# Antibody substitutions against a Pleosporales ABM domain-containing protein

A lysine on one of the target's helices sits at the center of this site, where both antibody chains meet it. The target is an ABM domain-containing protein from Pleosporales, and the binder is an antibody Fv. All structures and binding effects described here are computed, and none has been measured.

Target sequence: MADSAEHVTLWCILVPCLGKEDNLREALLDLAKTVKEVESECLEYQVIESNRTPDGMPKTSFYLLERWTNESALEKHSKRDWLAIHHNLLSTEQLLVGEESIQPVKIIGGFGARSIVEAANSSN

Starting Fv: VH: QVQLQQSGAELVKPGASVKLSCKASGYTFTKYYMHWVKQRPGQGLEWIGEIWPLLGSANYNQIFEGKATLTVDKSSTTAYLQLSSLTSEDSAVYYCARDENGGSFMVYWGQGTSVTVSS VL: DIVMTQSPSSLTVTAGEKVTMTCKSSQSLVLDPGDPNRLTWYQQIPGQPPKLLIYWVSNRASGVPDRFTGSGSGTDFTLTISSVQAEDLAVYYCQNSYFDDTTFGVGTKLELK

Folding the sequences together gives this model.
């Protein structure tokens, strides 16, 4: 039976300016570390990198999968000093092509991670 | 080019309601808080509240609770300020302004909408 | 609620003079040591919307002349105009915003002789 509490899930897309890929990667990972350490209402915060288009052309893009306990948790996050500092860095260092895309989404099924113990027991 | 285009001047009677609009363009509407600020003639700036279009959630200056209602229409990228039970104290210019970088400062302001409440 | 007190209420000066105006908050704007203050300064020319000058105490907004300098910490903040120009005739507002508490000062009116 699925948990009836409705989490807030975001899918975010960030495209670095040419030559800013490492700078943006570092900024995103630094923020993710801070969120993990101090925002207990963040249930999941994944930083995802792609270095090619589906057609195989070189292009770096970053994606965030964020899951928050509720709307209040996300609203509190939106007002944190470290998030404001992060956004200011993205702007003043001109790290992005255009703006971050933010889309509310829902996880409608599937599973997260299969444990190594489960995988080992099911083989053979 | 970020633009905030506000609706035209309003002349309204005491006790009525009015709904002001702020049409946003040139940016991702849902990403940024929209603030509303009141300025009576010859007076300073007074914060009314803010709304986050992503969630549709609003926060208000306590003195405007019950007076002001903030809403958004994501499909038209428009923010609204509704003022109820108008009195002469509500005669003012009303600005919308976009929050910048989550830092609670506003670079982009609408041109303002004048509301005149008269009997 | 945070109260922002600006002084003086008005100034009349000669072009080229240095001007200092202050903004004082009723309580500290910093929750933890090292956090940024969200103290902001705006300029408003009569008949126009406010214009951002300084954000987070001391950061000059894009296109703002070097003569505008913000400083301060704790509860006491200062806007300085090193050499006032004719186009600086305006009202200057400070703003505090932290979490859900956004407040403007009442403004300092700058007039030139």
């Amino acid at each position: 039976m699925a948990d009836s509490a409705e989490h807030v899930t975001l899918w975010c897309i960030l495209v670095p300016c040419l030559g800013k890929e490492d700078n943006l990667r570092e900024a995103l990972l630094d923020l993710a570390k801070t969120v993990k350490e101090v925002e207990s209402e963040c249930l999941e915060y994944q930083v995802i990198e792609s270095n090619r288009t589906p057609d195989g052309m070189p292009k770096t893009s970053f994606y965030l999968l964020e899951r928050w306990t509720n709307e209040s948790a996300l609203e509190k996050h939106s007002k944190r000093d470290w998030l404001a500092i992060h956004h200011n860095l993205l702007s003043t260092e001109q790290l992005l092509v255009g703006e971050e895309s933010i889309q509310p989404v829902k996880i409608i099924g599937g599973f997260g991670a299969r444990s190594i113990v489960e995988a080992a027991n099911s083989s053979n | 080019q970020v633009q905030l285009q506000q609706s035209g001047a309003e002349l309204v009677k005491p006790g009525a309601s009015v709904k002001l609009s702020c049409k946003a363009s040139g940016y991702t509407f849902t990403k940024y808080y929209m603030h509303w600020v009141k300025q009576r003639p010859g007076q300073g700036l007074e914060w009314i509240g803010e709304i986050w279009p992503l969630l549709g959630s609003a926060n208000y200056n306590q003195i405007f609770e019950g007076k002001a209602t903030l809403t958004v229409d994501k499909s038209s990228t428009t923010a609204y300020l509704q003022l109820s039970s108008l009195t002469s104290e509500d005669s003012a210019v009303y600005y919308c302004a976009r929050d910048e970088n989550g830092g609670s400062f506003m670079v982009y302001w609408g041109q303002g909408t004048s509301v005149t409440v008269s009997s | 609620d945070i109260v922002m007190t600006q002084s003086p209420s008005s100034l009349t000066v000669t072009a080229g003079e240095k001007v200092t105006m202050t903004c004082k908050s009723s309580q500290s704007l910093v929750l933890d040591p090292g956090d940024p203050n969200r103290l902001t300064w705006y300029q408003q020319i009569p008949g126009q919307p406010p214009k951002l000058l300084i954000y987070w105490v001391s950061n000059r907004a894009s296109g703002v002349p070097d003569r505008f300098t913000g400083s301060g910490s704790g509860t006491d903040f200062t806007l300085t105009i090193s050499s006032v120009q004719a186009e600086d005739l305006a009202v200057y507002y400070c703003q505090n915003s932290y979490f859900d508490d956004t407040t403007f000062g009442v403004g300092t009116k700058l007039e030139l002789k």

The prefixes H: and L: mark the antibody's heavy and light chains, each numbered sequentially, and unprefixed residues belong to the target. In the starting model, the central Lys79 forms a salt bridge with H:Glu50 and packs against H:Tyr33, while L:Arg38 hydrogen-bonds to its backbone. CDR-H2 lies along Glu71, Leu74, Glu75 and Ser78, and CDR-L1 faces Asp81. Each variant is built on and compared with the current lead, the best design up to that point.

## L:L31Q

L:L31Q, in CDR-L1, is computed to be favorable. The leucine has no consistent contact with the target, whereas glutamine hydrogen-bonds to the Lys79 backbone. An amide probably suits this exposed main chain better than a hydrocarbon does. Nearby, L:Asp32 gains packing on Trp82. The variant becomes the current lead.

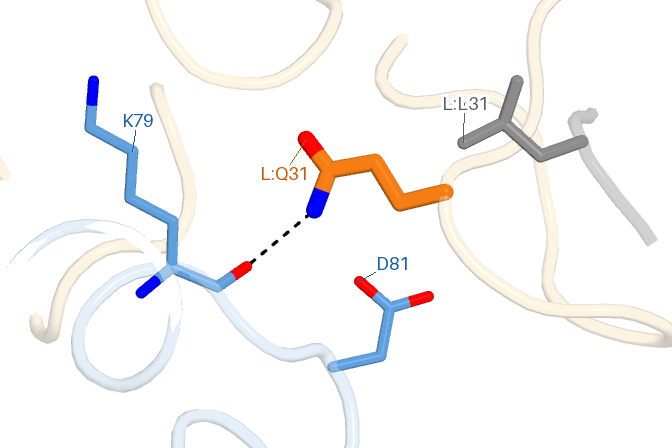
L:L31Q near Lys79 and Asp81, with the old binder laid onto the new pose, the old side chain gray, the new one orange and target residues blue. Each close-up shows one of several predicted models, with close polar atoms joined by dashes; a bond that most other predictions lack is treated as absent in the text.

## H:S57K

In CDR-H2, H:S57K is predicted to be advantageous. Serine hydrogen-bonds to Glu75, while lysine packs against that residue and forms a salt bridge with it. H:Asn59 also picks up a hydrogen bond to Glu75. Charge complementarity on this acidic stretch of helix is the likely benefit, and the substitution is carried forward.

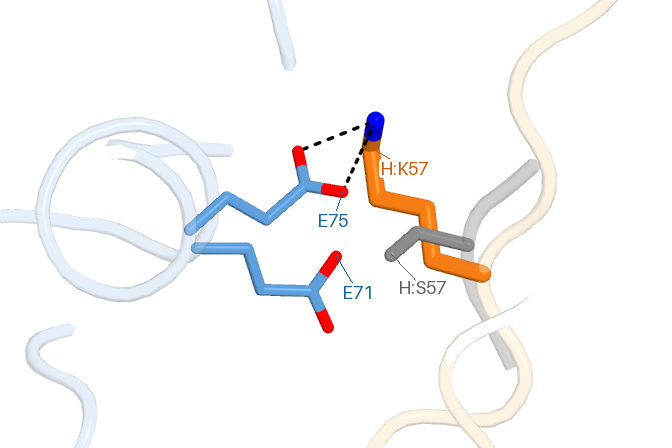
H:S57K with Glu71 and Glu75.

## H:W52Q

H:W52Q is computed to be strongly unfavorable. The CDR-H2 tryptophan rests on Leu74, Glu75 and Ser78. With glutamine, the complex cannot be modelled reliably, so there are no new contacts to interpret. Losing a broad aromatic face is a plausible cause. Tryptophan stays.

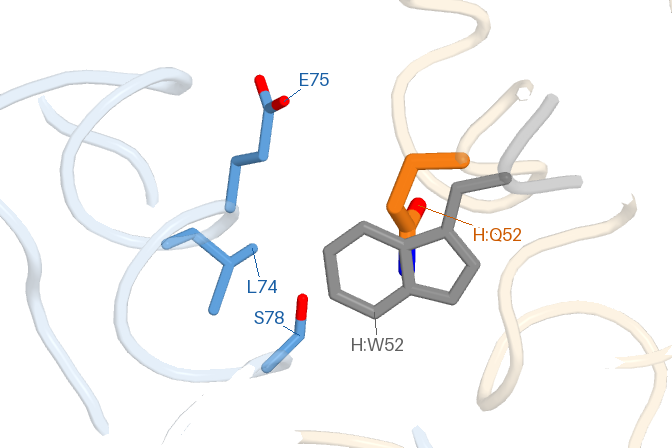
H:W52Q with Leu74, Glu75 and Ser78.

## H:G102V

H:G102V, in CDR-H3, is predicted to be severely damaging. Glycine only grazes Ser78 and Lys79, while valine presses against Ser78, Leu83, Ala84 and His87. Meanwhile L:Phe99 loses its backbone hydrogen bond to Lys79 and its packing on Lys76, and L:Trp56 leaves Asp81. The branched side chain may wedge the partners apart, and it is not kept.

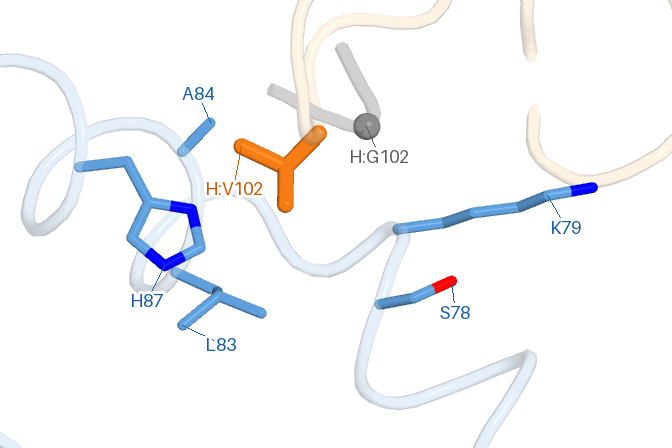
H:G102V among Ser78, Lys79, Leu83, Ala84 and His87.

## L:R38Y

L:R38Y is computed to be highly unfavorable. This CDR-L1 arginine both hydrogen-bonds to the Lys79 backbone and forms a salt bridge with Asp81, and the neutral tyrosine does neither. Hydrogen bonds from L:Gln31 to Lys79, H:Tyr33 to Ser78 and H:Tyr32 to Glu99 also vanish, despite gains such as a salt bridge between L:Asp35 and Arg80. Arginine appears to help position the whole interface, and it is retained.

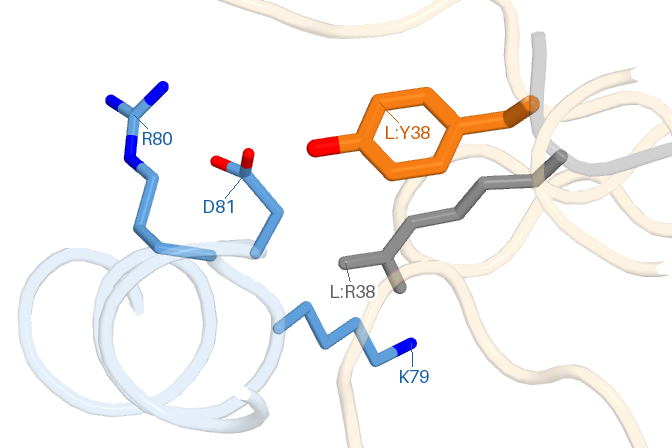
L:R38Y facing Lys79, Arg80 and Asp81.

## L:P36I

A predicted advantage comes with L:P36I, also in CDR-L1. Proline makes only marginal contact with Asp81, whereas isoleucine packs on Asp81 and Ile85. L:Asp32 gains a hydrogen bond to the Asp81 backbone, and L:Asp35 no longer crowds Asp81 with a like charge. Both hydrophobic packing and reduced repulsion could contribute. This variant is the new current lead.

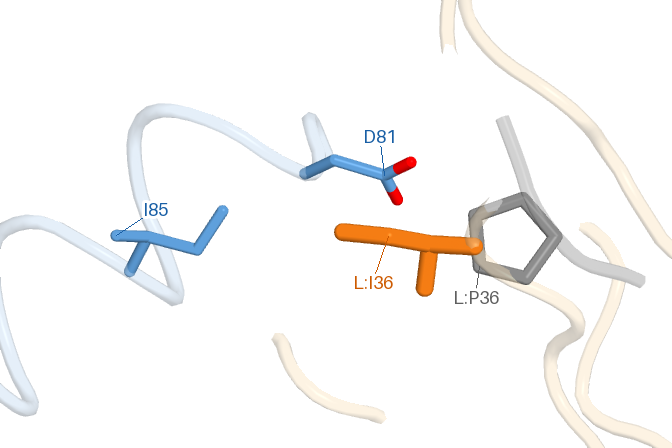
L:P36I beside Asp81 and Ile85.

## H:G103S + L:P33L + L:R38L

Together, H:G103S + L:P33L + L:R38L are computed to be unfavorable. H:Ser103, like the glycine, scarcely reaches Ala84, and L:Leu33 packs on Trp82, which proline only brushed. L:Leu38 gives up arginine's bonds to Lys79 and Asp81, although L:Gln31 now hydrogen-bonds to Asp81. Losing arginine is the likeliest cause, given the tyrosine result, but this variant cannot separate the substitutions. None is adopted.

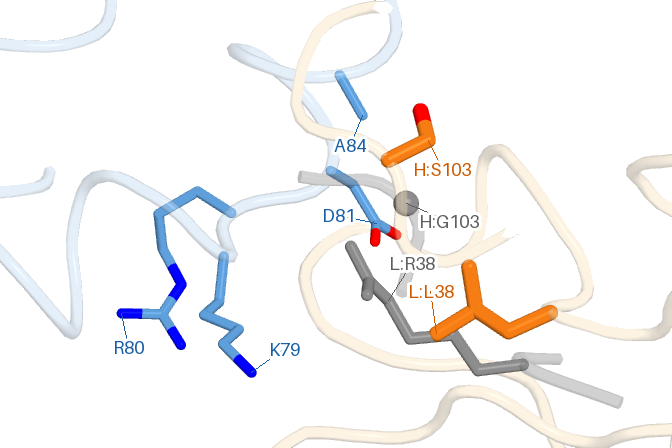
L:R38L and H:G103S with Lys79, Arg80, Asp81 and Ala84.

## H:W52Y

H:W52Y is predicted to be damaging, though less so than glutamine. Tyrosine keeps tryptophan's packing on Ser78 but loses Leu74 and Glu75. Gains elsewhere, including a hydrogen bond from H:Tyr33 to Glu75, do not compensate. Its polar hydroxyl may fit poorly here, and the current lead is unchanged.

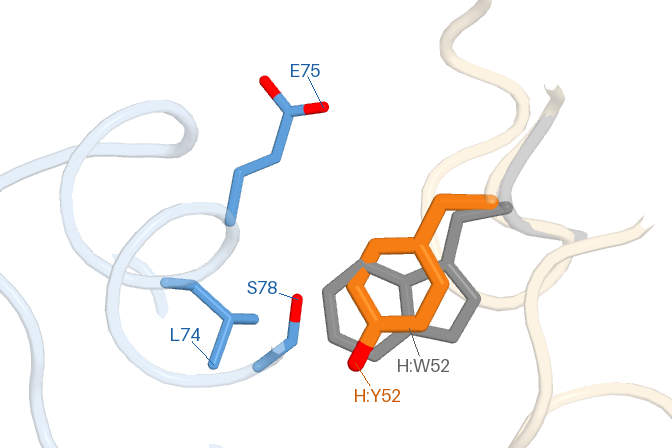
H:W52Y against Leu74, Glu75 and Ser78.

## H:N101R

H:N101R, in CDR-H3, is predicted to be tolerated, with no clear gain. Arginine packs on His87 as asparagine does, and its charge finds no partner in this model. L:Ile36 loses its packing on Ile85. The current lead keeps asparagine.

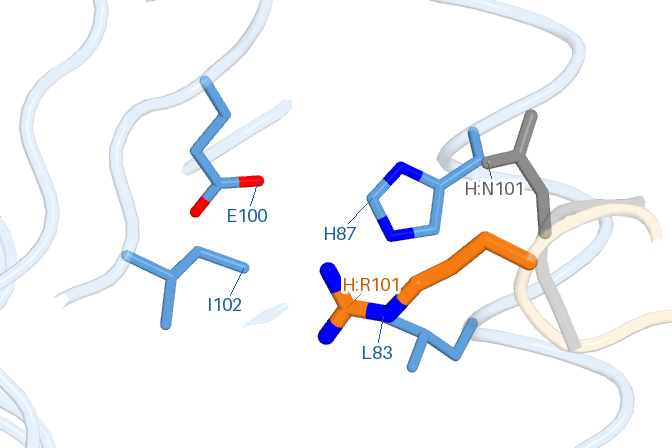
H:N101R near His87, Glu100 and Ile102.

## H:G102S

H:G102S is computed to be neutral. Where glycine barely meets the target, serine packs on Ala84 and hydrogen-bonds to His87 and the Ser78 backbone. A small polar group seems to fit where valine does not, although its bonds may only repay the cost of shedding water. Glycine remains.

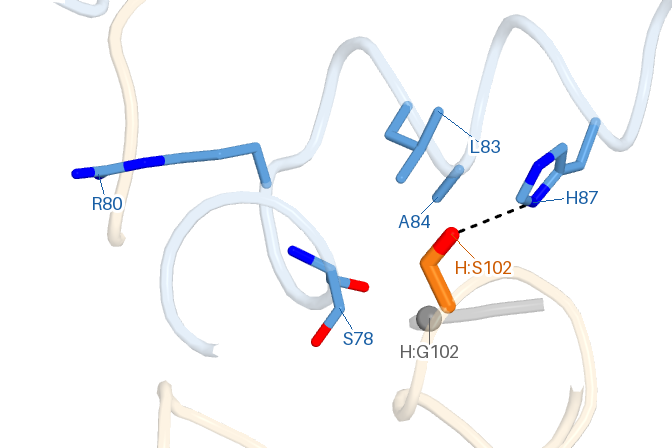
H:G102S with Ser78, Ala84 and His87.

## H:K31N + H:N101R + H:F105Y

The combination H:K31N + H:N101R + H:F105Y is computed to be favorable. In CDR-H1, H:Asn31 replaces a loosely placed lysine and hydrogen-bonds to the Glu100 backbone. H:Arg101 now adds a salt bridge with Glu100 and hydrogen bonds to His87 to its packing. In CDR-H3, H:Tyr105 just reaches Asn88, where phenylalanine had no stable contact. L:Ile36 and L:Phe99 gain backbone hydrogen bonds to Asp81 and Lys79, respectively.

Since H:N101R alone is neutral, the gain needs at least one of its companions. Removing the lysine may let arginine approach Glu100, but no variant isolates that effect. All three substitutions enter the current lead.

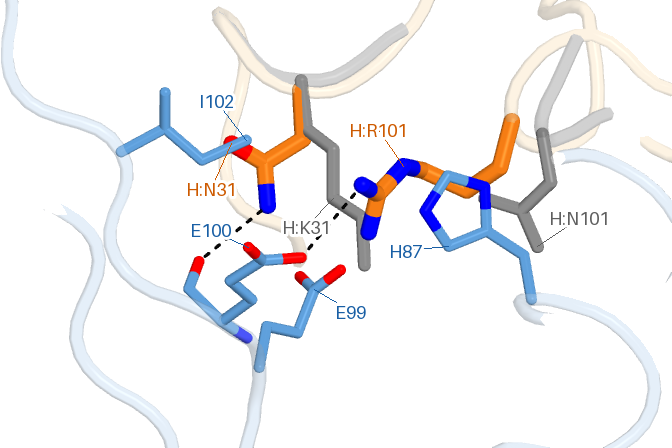
H:N101R and H:K31N with His87, Glu99, Glu100 and Ile102.

## L:F99L

In CDR-L3, L:F99L is predicted to be tolerated. The backbone hydrogen bond to Lys79 disappears, and leucine makes only glancing contact. Neither that bond nor the ring seems essential, but without a gain, phenylalanine stays.

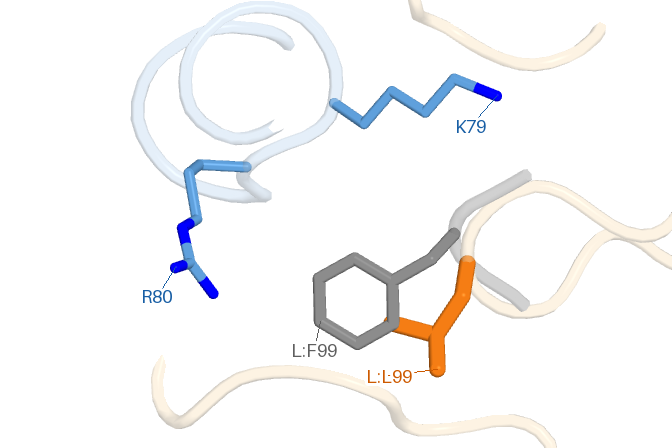
L:F99L near Lys79 and Arg80.

## H:L54I

No appreciable change is computed for H:L54I. Both side chains pack from CDR-H2 onto the strand residues Ile102 and Pro104, suggesting that this hydrophobic patch accepts either shape. Leucine is retained.

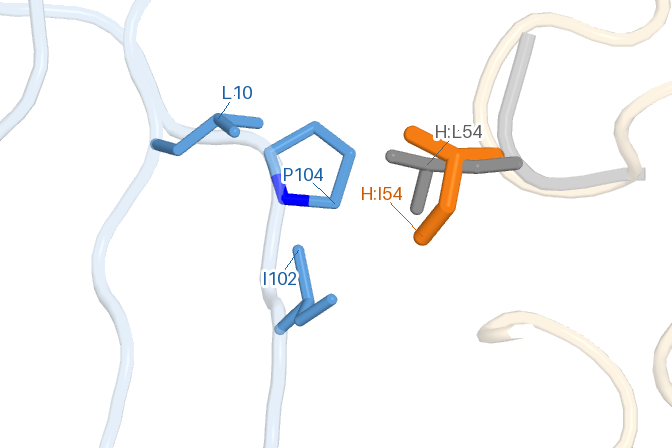
H:L54I with Leu10, Ile102 and Pro104.

## H:W52F

H:W52F is predicted to be tolerated. Phenylalanine only skims Ser78 and loses tryptophan's packing along the helix, so contacts do not explain why it fares better than tyrosine. A ring without a hydroxyl may be enough, though the two were tried on different leads. Tryptophan is kept.

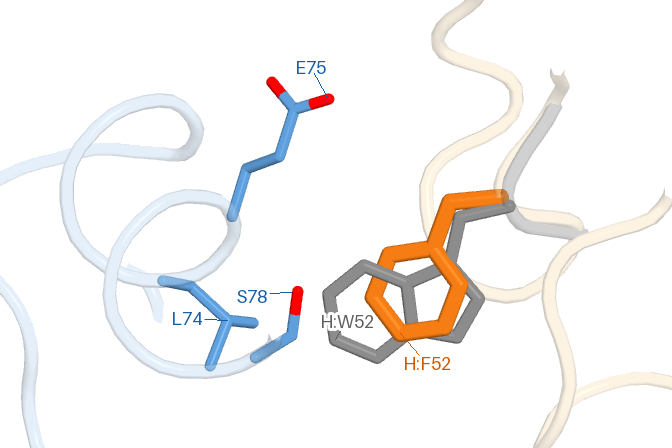
H:W52F beside Leu74, Glu75 and Ser78.

## H:Y105H

The computed effect of H:Y105H is negligible. Histidine loses tyrosine's faint contact with Asn88. Elsewhere, backbone hydrogen bonds from H:Arg101, L:Ile36 and L:Phe99 drop out, while H:Gly102 bonds to the Ser78 backbone and H:Tyr33 to Glu75. The position appears peripheral, and tyrosine remains.

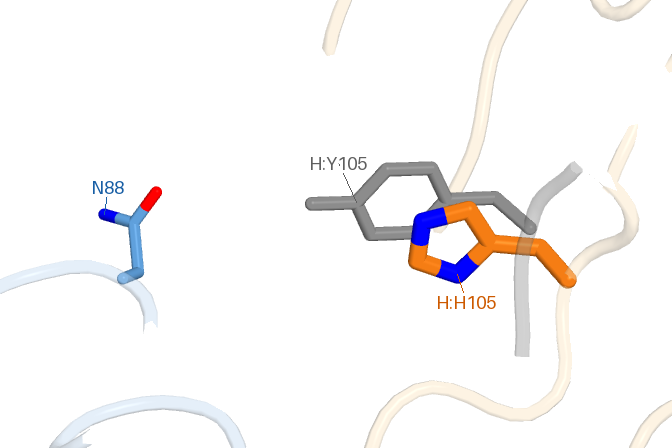
H:Y105H near Asn88.

## L:D100W

L:D100W, in CDR-L3, is predicted to be tolerated without benefit. Aspartate hardly contacts Lys79, while tryptophan packs on Lys76. H:Lys57 gains packing on Glu71, but L:Ile36 loses Ile85, and both it and H:Arg101 lose backbone hydrogen bonds. These changes may cancel, and the substitution is not adopted.

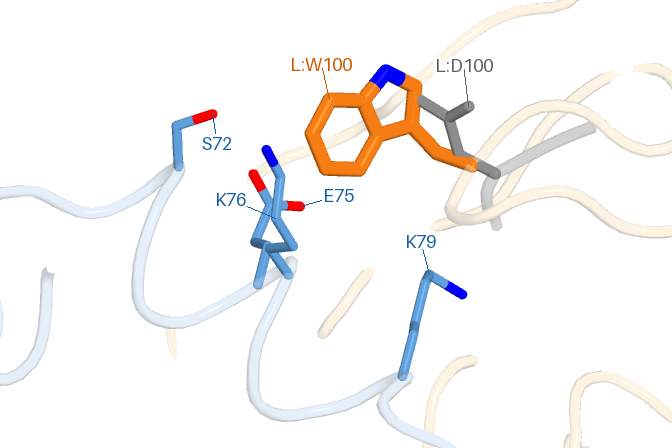
L:D100W with Ser72, Glu75, Lys76 and Lys79.

## The final design

The best design carries H:K31N + H:S57K + H:N101R + H:F105Y + L:L31Q + L:P36I. It is predicted to be far better than the starting antibody, and its interface is modelled with confidence.

Final Fv: VH: QVQLQQSGAELVKPGASVKLSCKASGYTFTNYYMHWVKQRPGQGLEWIGEIWPLLGKANYNQIFEGKATLTVDKSSTTAYLQLSSLTSEDSAVYYCARDERGGSYMVYWGQGTSVTVSS VL: DIVMTQSPSSLTVTAGEKVTMTCKSSQSLVQDPGDINRLTWYQQIPGQPPKLLIYWVSNRASGVPDRFTGSGSGTDFTLTISSVQAEDLAVYYCQNSYFDDTTFGVGTKLELK

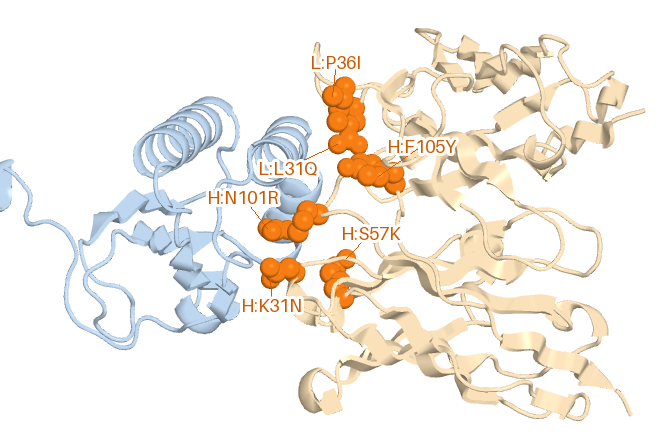
The whole final complex, with the target pale blue, the binder pale orange and side chains that differ from the start as orange spheres.

## What this target wants from a binder

The predictions favor polar partners around Lys79 and Asp81: arginine at L:38 to span both, and glutamine at L:31 for the Lys79 backbone. H:Glu50 and H:Tyr33 hold the Lys79 side chain, though neither was varied. The acidic residues suit positive charge, with lysine at H:57 for Glu75 and arginine at H:101 for Glu100, the latter favored only in combination with H:Asn31 and H:Tyr105.

Around this polar center, the models favor tryptophan or phenylalanine at H:52, isoleucine at L:36 near Ile85, and leucine or isoleucine at H:54 over Ile102 and Pro104. H:102 should stay glycine or serine, while L:99, L:100 and H:105 appear more permissive.

The predictions argue against replacing L:Arg38 with an uncharged residue, putting glutamine or tyrosine at H:52, and adding branched bulk at H:102, where extra packing comes with lost contacts elsewhere.